# Replacing residues in a nanobody against a flagellar and swarming motility protein

Target, flagellar and swarming motility protein (possibly one domain of it): MMTYHSSFIKRGYITLQLKFEDANVFVNGDYIVAVKDKGKDGSIVEMTSGQMYYVKETPEKILELLRKLYG

Starting nanobody, with both chains numbered sequentially: QVQLQESGGGTVQPGGSLKLSCSAAPELAGRILLMGWFRQAPGQEREFVAGIFTNSGSTYYADSVKGRFTISRDNAMNAVYLQMNSVKAEDTAVYYCAALDVDKADSGGDGFDYWGQGTQVTVSS

Every structure and effect described here was computed from a predicted complex, not measured.

## 1. Positions 58 and 111

Changing binder serine 58 to threonine and glycine 111 to tyrosine was expected to weaken the complex. Ser58 in CDR2 had hydrogen-bonded to target Gln51, and the backbone of Gly111 in CDR3 to target Tyr54. The variant could not be placed reliably, and neither replacement could be blamed alone. The starting design remained the parent.

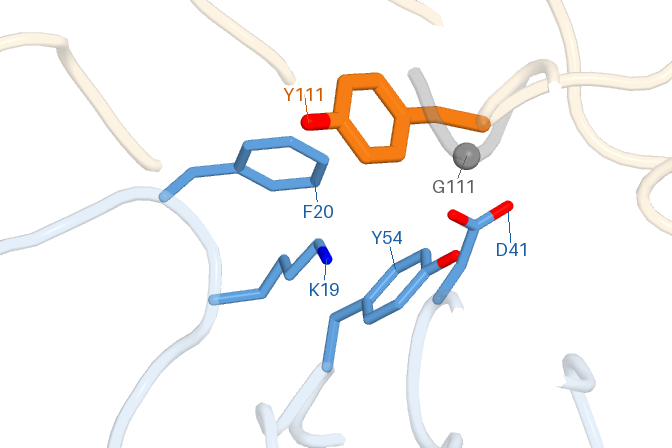
Glycine 111 to tyrosine near target Phe20, Asp41 and Tyr54, with the old side chain gray, the new one orange and target residues blue. Only one of the repeated predictions is pictured each time, with dashes for its possible hydrogen bonds; the text follows the consensus of the predictions, so the two can differ.

## 2. Position 102

With valine 102 to tyrosine in CDR3, the predicted interface was about as good as the parent's. A backbone hydrogen bond to target Lys36 gave way to packing against that lysine. The exchange may have been an even one, and it was not kept.

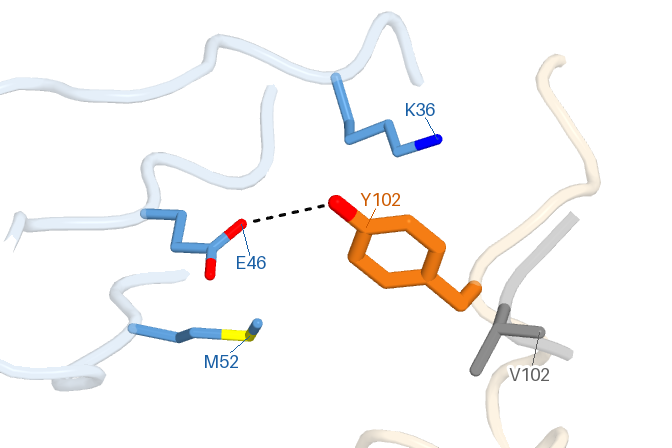
Valine 102 to tyrosine near target Lys36, Glu46 and Met52.

## 3. Positions 58 and 60

After serine 58 to tyrosine and tyrosine 60 to asparagine, predicted binding stayed about the same. Besides Ser58's bond to target Gln51, the parent had Tyr60 lying against target Leu18 and Glu21 and hydrogen-bonding to the target's Met52 backbone. The variant's pose was too uncertain to explain why changing both CDR2 residues cost so little. The parent stayed.

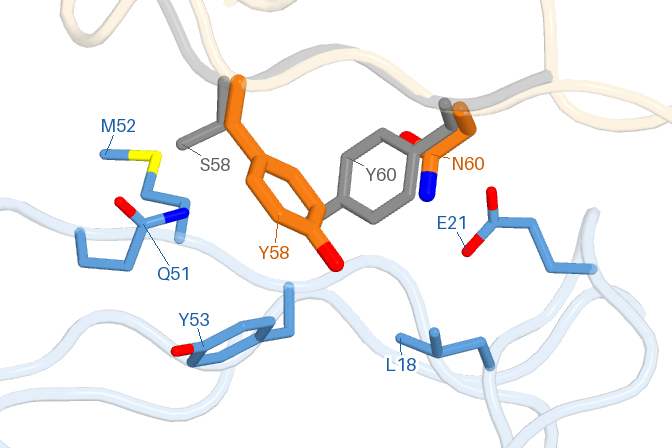
Tyrosine 60 to asparagine and serine 58 to tyrosine near target Leu18, Glu21, Gln51 and Met52.

## 4. Position 55

Asparagine 55 to arginine in CDR2 was expected to leave the complex essentially unchanged. Asn55 had rested against target Met52, whereas the long, charged arginine found no lasting partner. The lost contact apparently mattered little, and the variant was set aside.

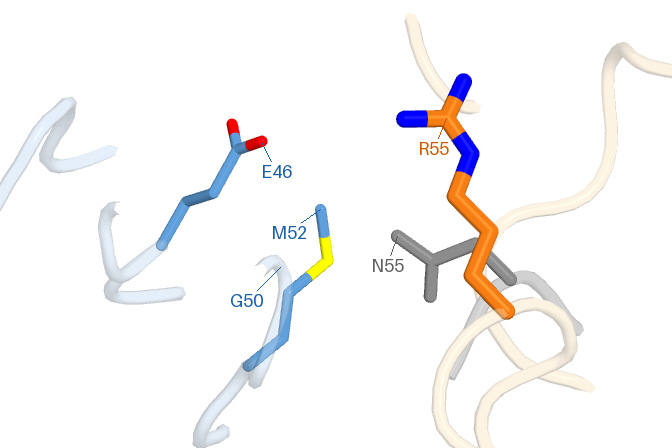
Asparagine 55 to arginine near target Glu46, Gly50 and Met52.

## 5. Position 105

The modelled interface for alanine 105 to glycine roughly matched the parent's. This CDR3 alanine had only grazed target Asp37, Lys38 and Gly39, so its methyl group probably contributed little. The variant had no dependable pose and was not adopted.

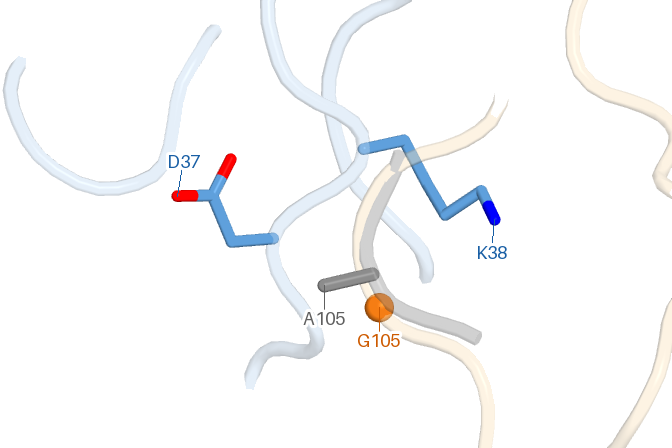
Alanine 105 to glycine near target Asp37 and Lys38.

## 6. Positions 60 and 111

After tyrosine 60 to tryptophan and glycine 111 to aspartate, the binder was predicted to bind more loosely. Tryptophan lacks the hydroxyl available to Tyr60 for bonding to the target's Met52 backbone, and aspartate added charge where Gly111 had met target Tyr54. Either could have mattered, but the pose was unresolved. The parent was retained.

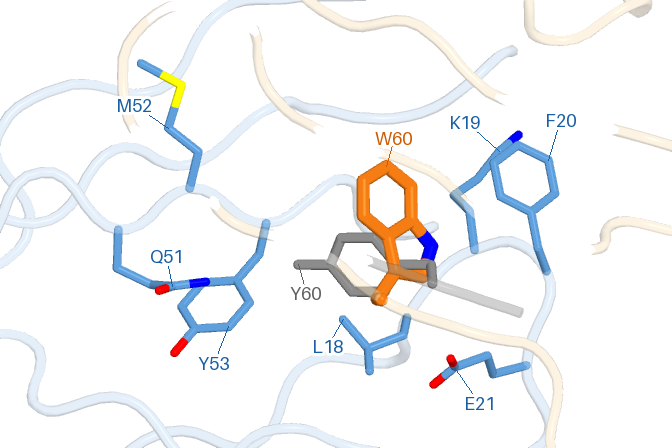
Tyrosine 60 to tryptophan near target Leu18, Glu21 and Met52.

## 7. Positions 105 and 111

Alanine 105 to histidine with glycine 111 to methionine was expected to weaken the complex. Both added bulk to CDR3, near target Asp37 to Gly39 and target Tyr54 respectively, and no trustworthy pose emerged. Three different side chains at position 111 had now accompanied losses. This suggested a need for glycine's small size or flexibility, although each had come with another replacement. The parent stayed.

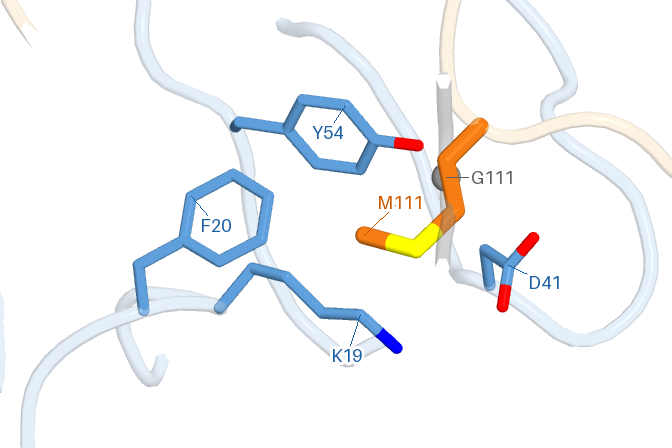
Glycine 111 to methionine near target Phe20, Asp41 and Tyr54.

## 8. Position 34

For leucine 34 to methionine in CDR1, the predicted interface was better than the parent's. Leu34 had packed against target Tyr54, which methionine only brushed, but binder Asp113 gained a salt bridge to target Lys38. The unbranched, flexible side chain may have helped indirectly by letting CDR3 settle differently. This variant became the parent.

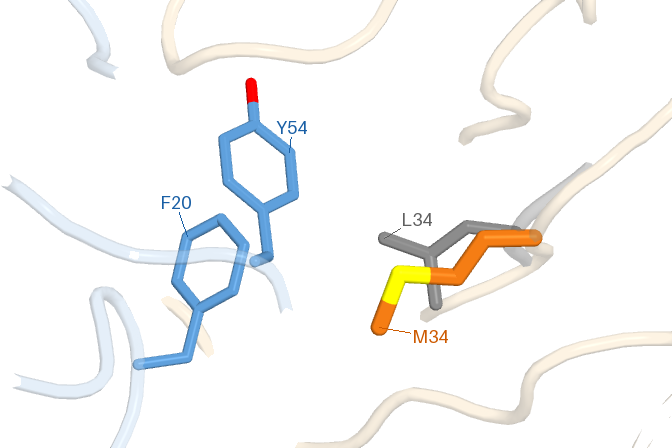
Leucine 34 to methionine near target Phe20 and Tyr54.

## 9. Position 107

After serine 107 to tyrosine in CDR3, predicted binding was looser. In this parent, Ser107 lay lightly against target Lys38 and Asp41, and tyrosine kept only the slight contact with Asp41. That small difference hardly explained the loss, though the ring may have fitted the loop poorly. Serine was kept.

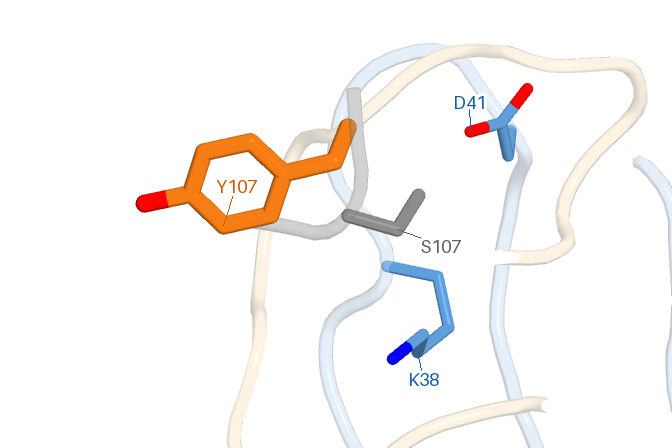
Serine 107 to tyrosine near target Lys38 and Asp41.

## 10. Position 53

Phenylalanine 53 to glycine in CDR2 was expected to weaken the complex. The ring had packed against target Met52, a favorable pairing of aromatic and sulfur-containing side chains. Removing it probably left a gap, though the variant's placement was uncertain. The replacement was dropped.

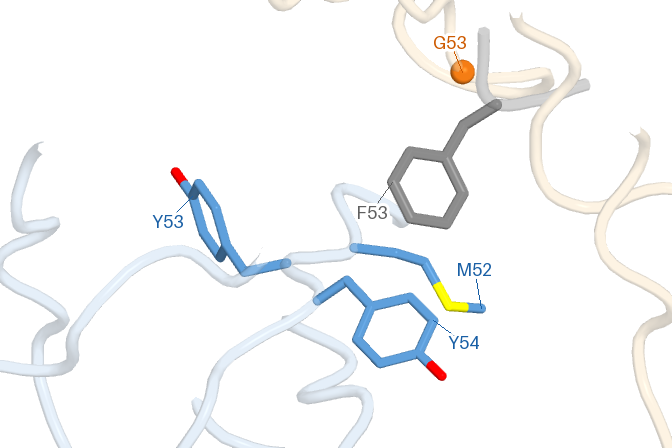
Phenylalanine 53 to glycine near target Met52, Tyr53 and Tyr54.

## 11. Position 53

With phenylalanine 53 to tyrosine, the modelled interface was far worse than the parent's. One added hydroxyl thus cost more than removing the ring had. No reliable pose showed why, but the site by target Met52 may have wanted a nonpolar ring with no room for a polar tip. Phe53 stayed.

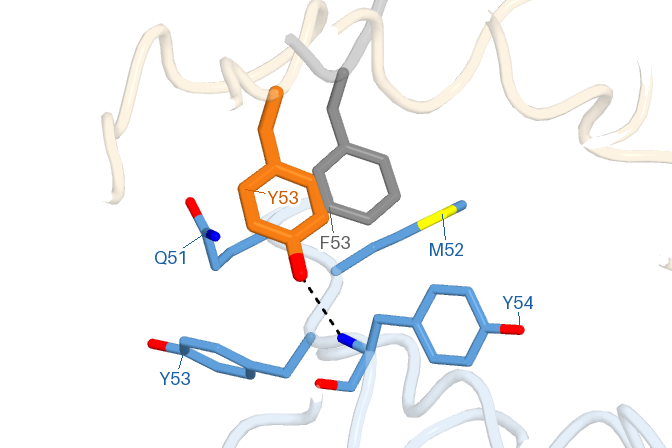
Phenylalanine 53 to tyrosine near target Gln51, Met52, Tyr53 and Tyr54.

## 12. Positions 105 and 110

After alanine 105 to threonine and aspartate 110 to threonine, the binder was predicted to bind tighter. Thr105 packed against target Asp37 and Lys38, which alanine had only skimmed. Asp110 had been in faint contact with target Lys19, Phe20 and Asp41, whereas Thr110 made a backbone hydrogen bond to Asp41.

Binder Gly109 also gained backbone bonds to target Lys19 and Asp41, while packing was lost between binder Phe38 and target Phe20, and between binder Leu100 and target Lys38. Removing a negative charge near target Asp41 may have let CDR3 approach, but the two contributions could not be separated. Both replacements entered the parent.

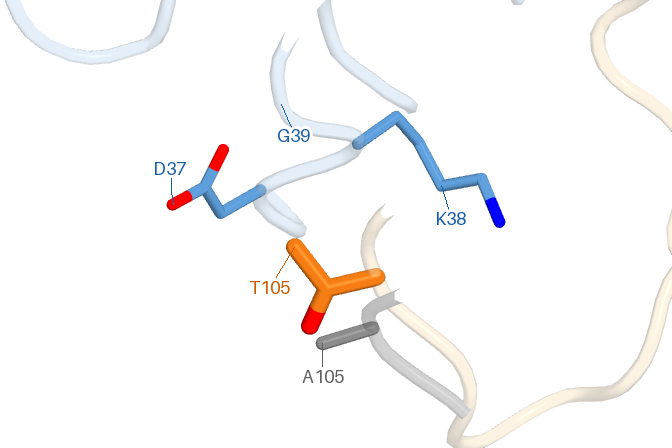
Alanine 105 to threonine near target Asp37, Lys38 and Gly39.

## 13. Positions 100 and 109

Leucine 100 to tryptophan with glycine 109 to arginine was expected to weaken the complex greatly. Leu100 had packed against target Ile44 and Tyr54, and Gly109's backbone had bonded to target Lys19 and Asp41. Either large side chain could have crowded this closely fitted CDR3, but there was no credible pose to check. Neither was kept.

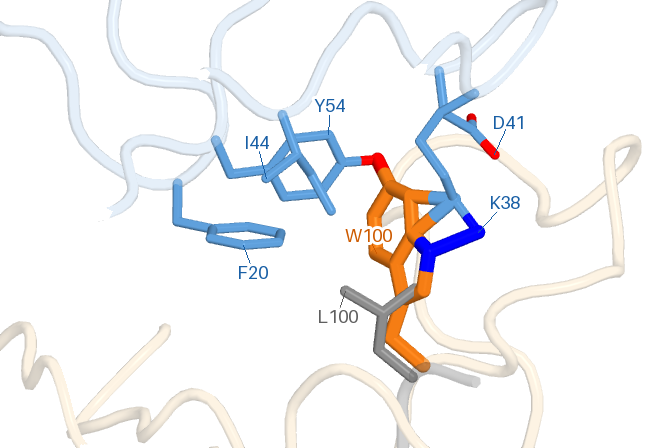
Leucine 100 to tryptophan near target Lys38, Ile44 and Tyr54.

## 14. Positions 102 and 107

For valine 102 to glutamine with serine 107 to tyrosine, the predicted interface was worse than the parent's. Gln102 made a backbone bond to target Lys36, which valine had only grazed. Ser107 had hydrogen-bonded to target Lys38 and, through its backbone, to target Asp41. Tyr107 instead bonded to target Asp37 and lay against it and Gly39.

Binder Lys66 lost its salt bridge to target Glu21, Thr105 its packing on target Asp37, and Gly109 its bond to target Lys19. The new contacts apparently did not repay these losses, and the parent stayed.

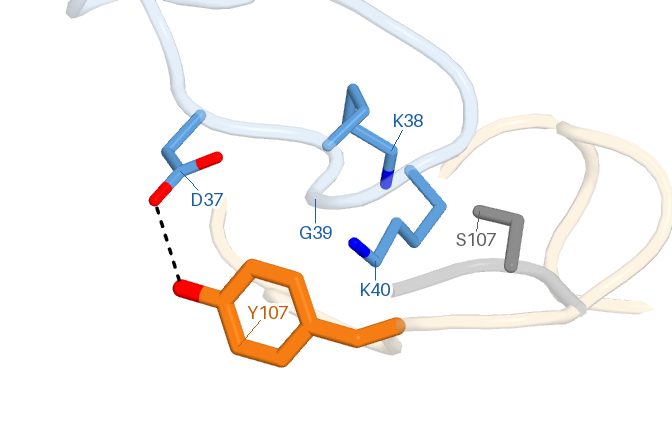
Serine 107 to tyrosine near target Asp37, Lys38 and Gly39, with the old binder laid onto the new pose.

## 15. Position 107

After serine 107 to isoleucine, predicted binding was far looser. The branched, nonpolar side chain has no hydroxyl, and the residue kept neither of serine's bonds to target Lys38 and Asp41. Binder Gly109 lost its bonds to target Lys19 and Asp41, and binder Lys66 its salt bridge to target Glu21. A small polar residue here seemed to support the surrounding network, so serine remained.

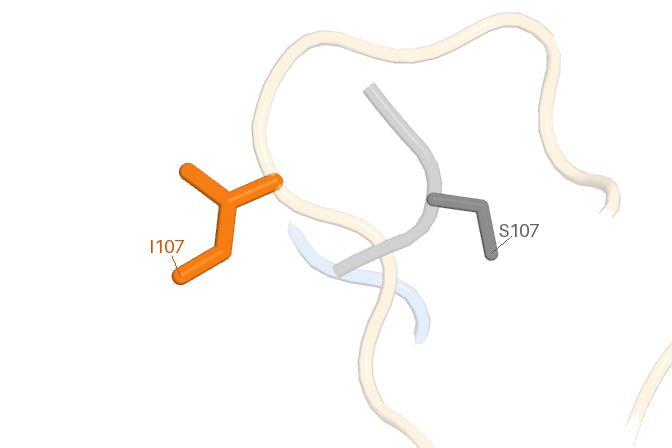
Serine 107 to isoleucine, with the old binder laid onto the new pose and no target residue close enough to draw.

## 16. Positions 56 and 100

Serine 56 to alanine with leucine 100 to valine was expected to strengthen the complex. In CDR2, Ala56 added a light touch on target Met52 to serine's slight contacts with target Gly50 and Gln51. Val100 stayed against target Tyr54 but gave up leucine's packing on target Ile44. Smaller side chains may have allowed closer seating, although the contacts did not clearly explain the gain or assign it to either replacement. The pair was carried forward.

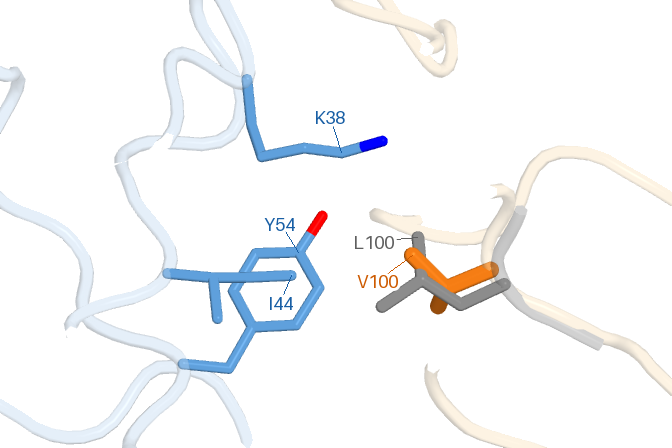
Leucine 100 to valine near target Lys38, Ile44 and Tyr54.

## 17. Position 55

With asparagine 55 to arginine, the modelled interface was better than the parent's. Neither residue held a stable target contact, but binder Val102 regained its backbone bond to target Lys36, so the benefit was presumably indirect. The same replacement had been neutral in variant 4, showing that its effect could depend on the rest of the binder. This variant became the parent.

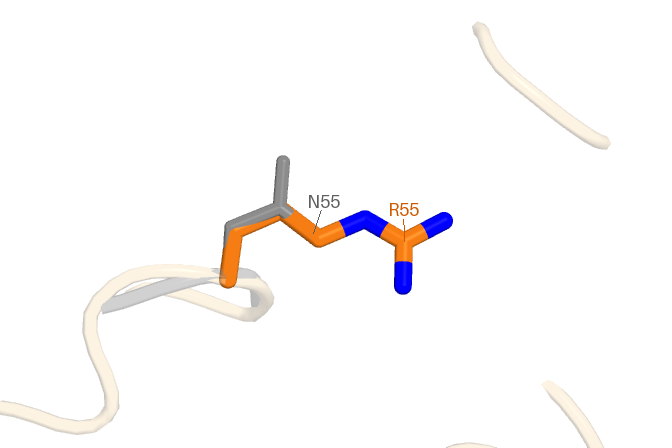
Asparagine 55 to arginine, with no target residue close enough to draw.

## 18. Position 106

After aspartate 106 to serine in CDR3, predicted binding was much as before. Asp106 had no persistent target contact, and serine only brushed target Lys38 and Asp41. The charge here seemed to matter little, and the parent was retained.

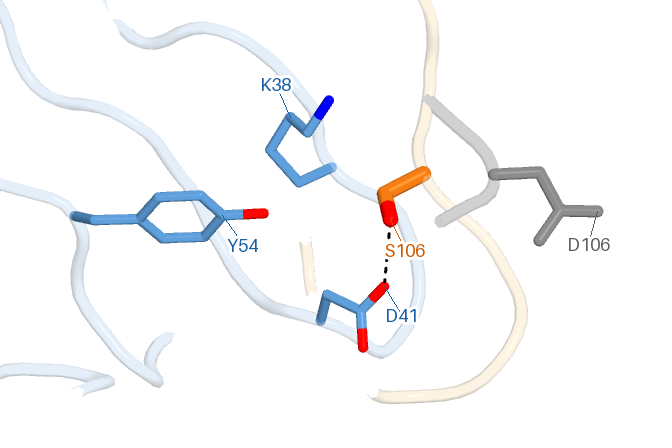
Aspartate 106 to serine near target Lys38, Asp41 and Tyr54.

## 19. Positions 58 and 107

Serine 58 to alanine with serine 107 to arginine was expected to weaken the complex greatly. Ala58 lost the hydrogen bond to target Gln51, keeping only slight contact with it and Met52. Arg107 lost the bonds to target Lys38 and Asp41 and found no stable substitute. The outcome fitted the other losses at position 107, though Ala58 may have shared the blame. Both serines were kept.

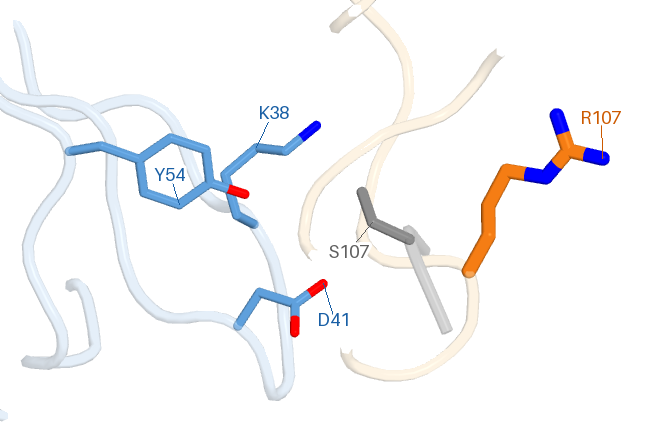
Serine 107 to arginine near target Lys38, Asp41 and Tyr54.

## The resulting design

Variant 17 was the best overall. It carried leucine 34 to methionine, asparagine 55 to arginine, serine 56 to alanine, leucine 100 to valine, alanine 105 to threonine and aspartate 110 to threonine. Its predicted interface was far better than the starting design's and was modelled with moderate confidence.

Final sequence: QVQLQESGGGTVQPGGSLKLSCSAAPELAGRILMMGWFRQAPGQEREFVAGIFTRAGSTYYADSVKGRFTISRDNAMNAVYLQMNSVKAEDTAVYYCAAVDVDKTDSGGTGFDYWGQGTQVTVSS

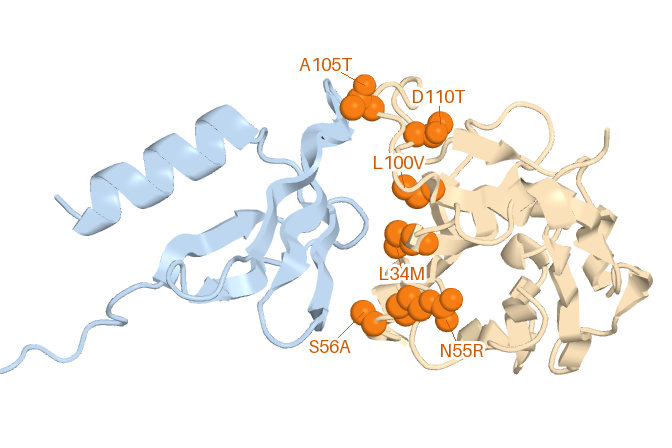
The whole final complex, with the target pale blue, the binder pale orange and side chains that differ from the start as orange spheres.

## What the target wanted from a binder

The predictions favored nonpolar cover for the target's strand residues Ile44, Met52 and Tyr54, supplied by binder Leu33, Phe53, Ala56 and Val100. Binder Met34, Phe48 and Phe112 covered target Phe20. Alongside, the hydroxyl-bearing Ser58 and Tyr60 bonded to target Gln51 and the Met52 backbone, although one variant changed both without clear cost.

Along target Lys36 to Asp41, they favored close backbone contact from CDR3 positions 102, 104, 107, 109 and 111. Small polar Ser107 suited this stretch, as did the pair of threonines at 105 and 110. Binder Asp113 and Lys66 supplied opposite charges for target Lys38 and Glu21, while Arg55 seemed to help indirectly.

The predictions argued most clearly against removing or hydroxylating the Phe53 ring and against putting bulk at position 107. Enlarging position 100 or replacing the glycines at 109 and 111 also looked unfavorable, though that evidence came only from paired replacements.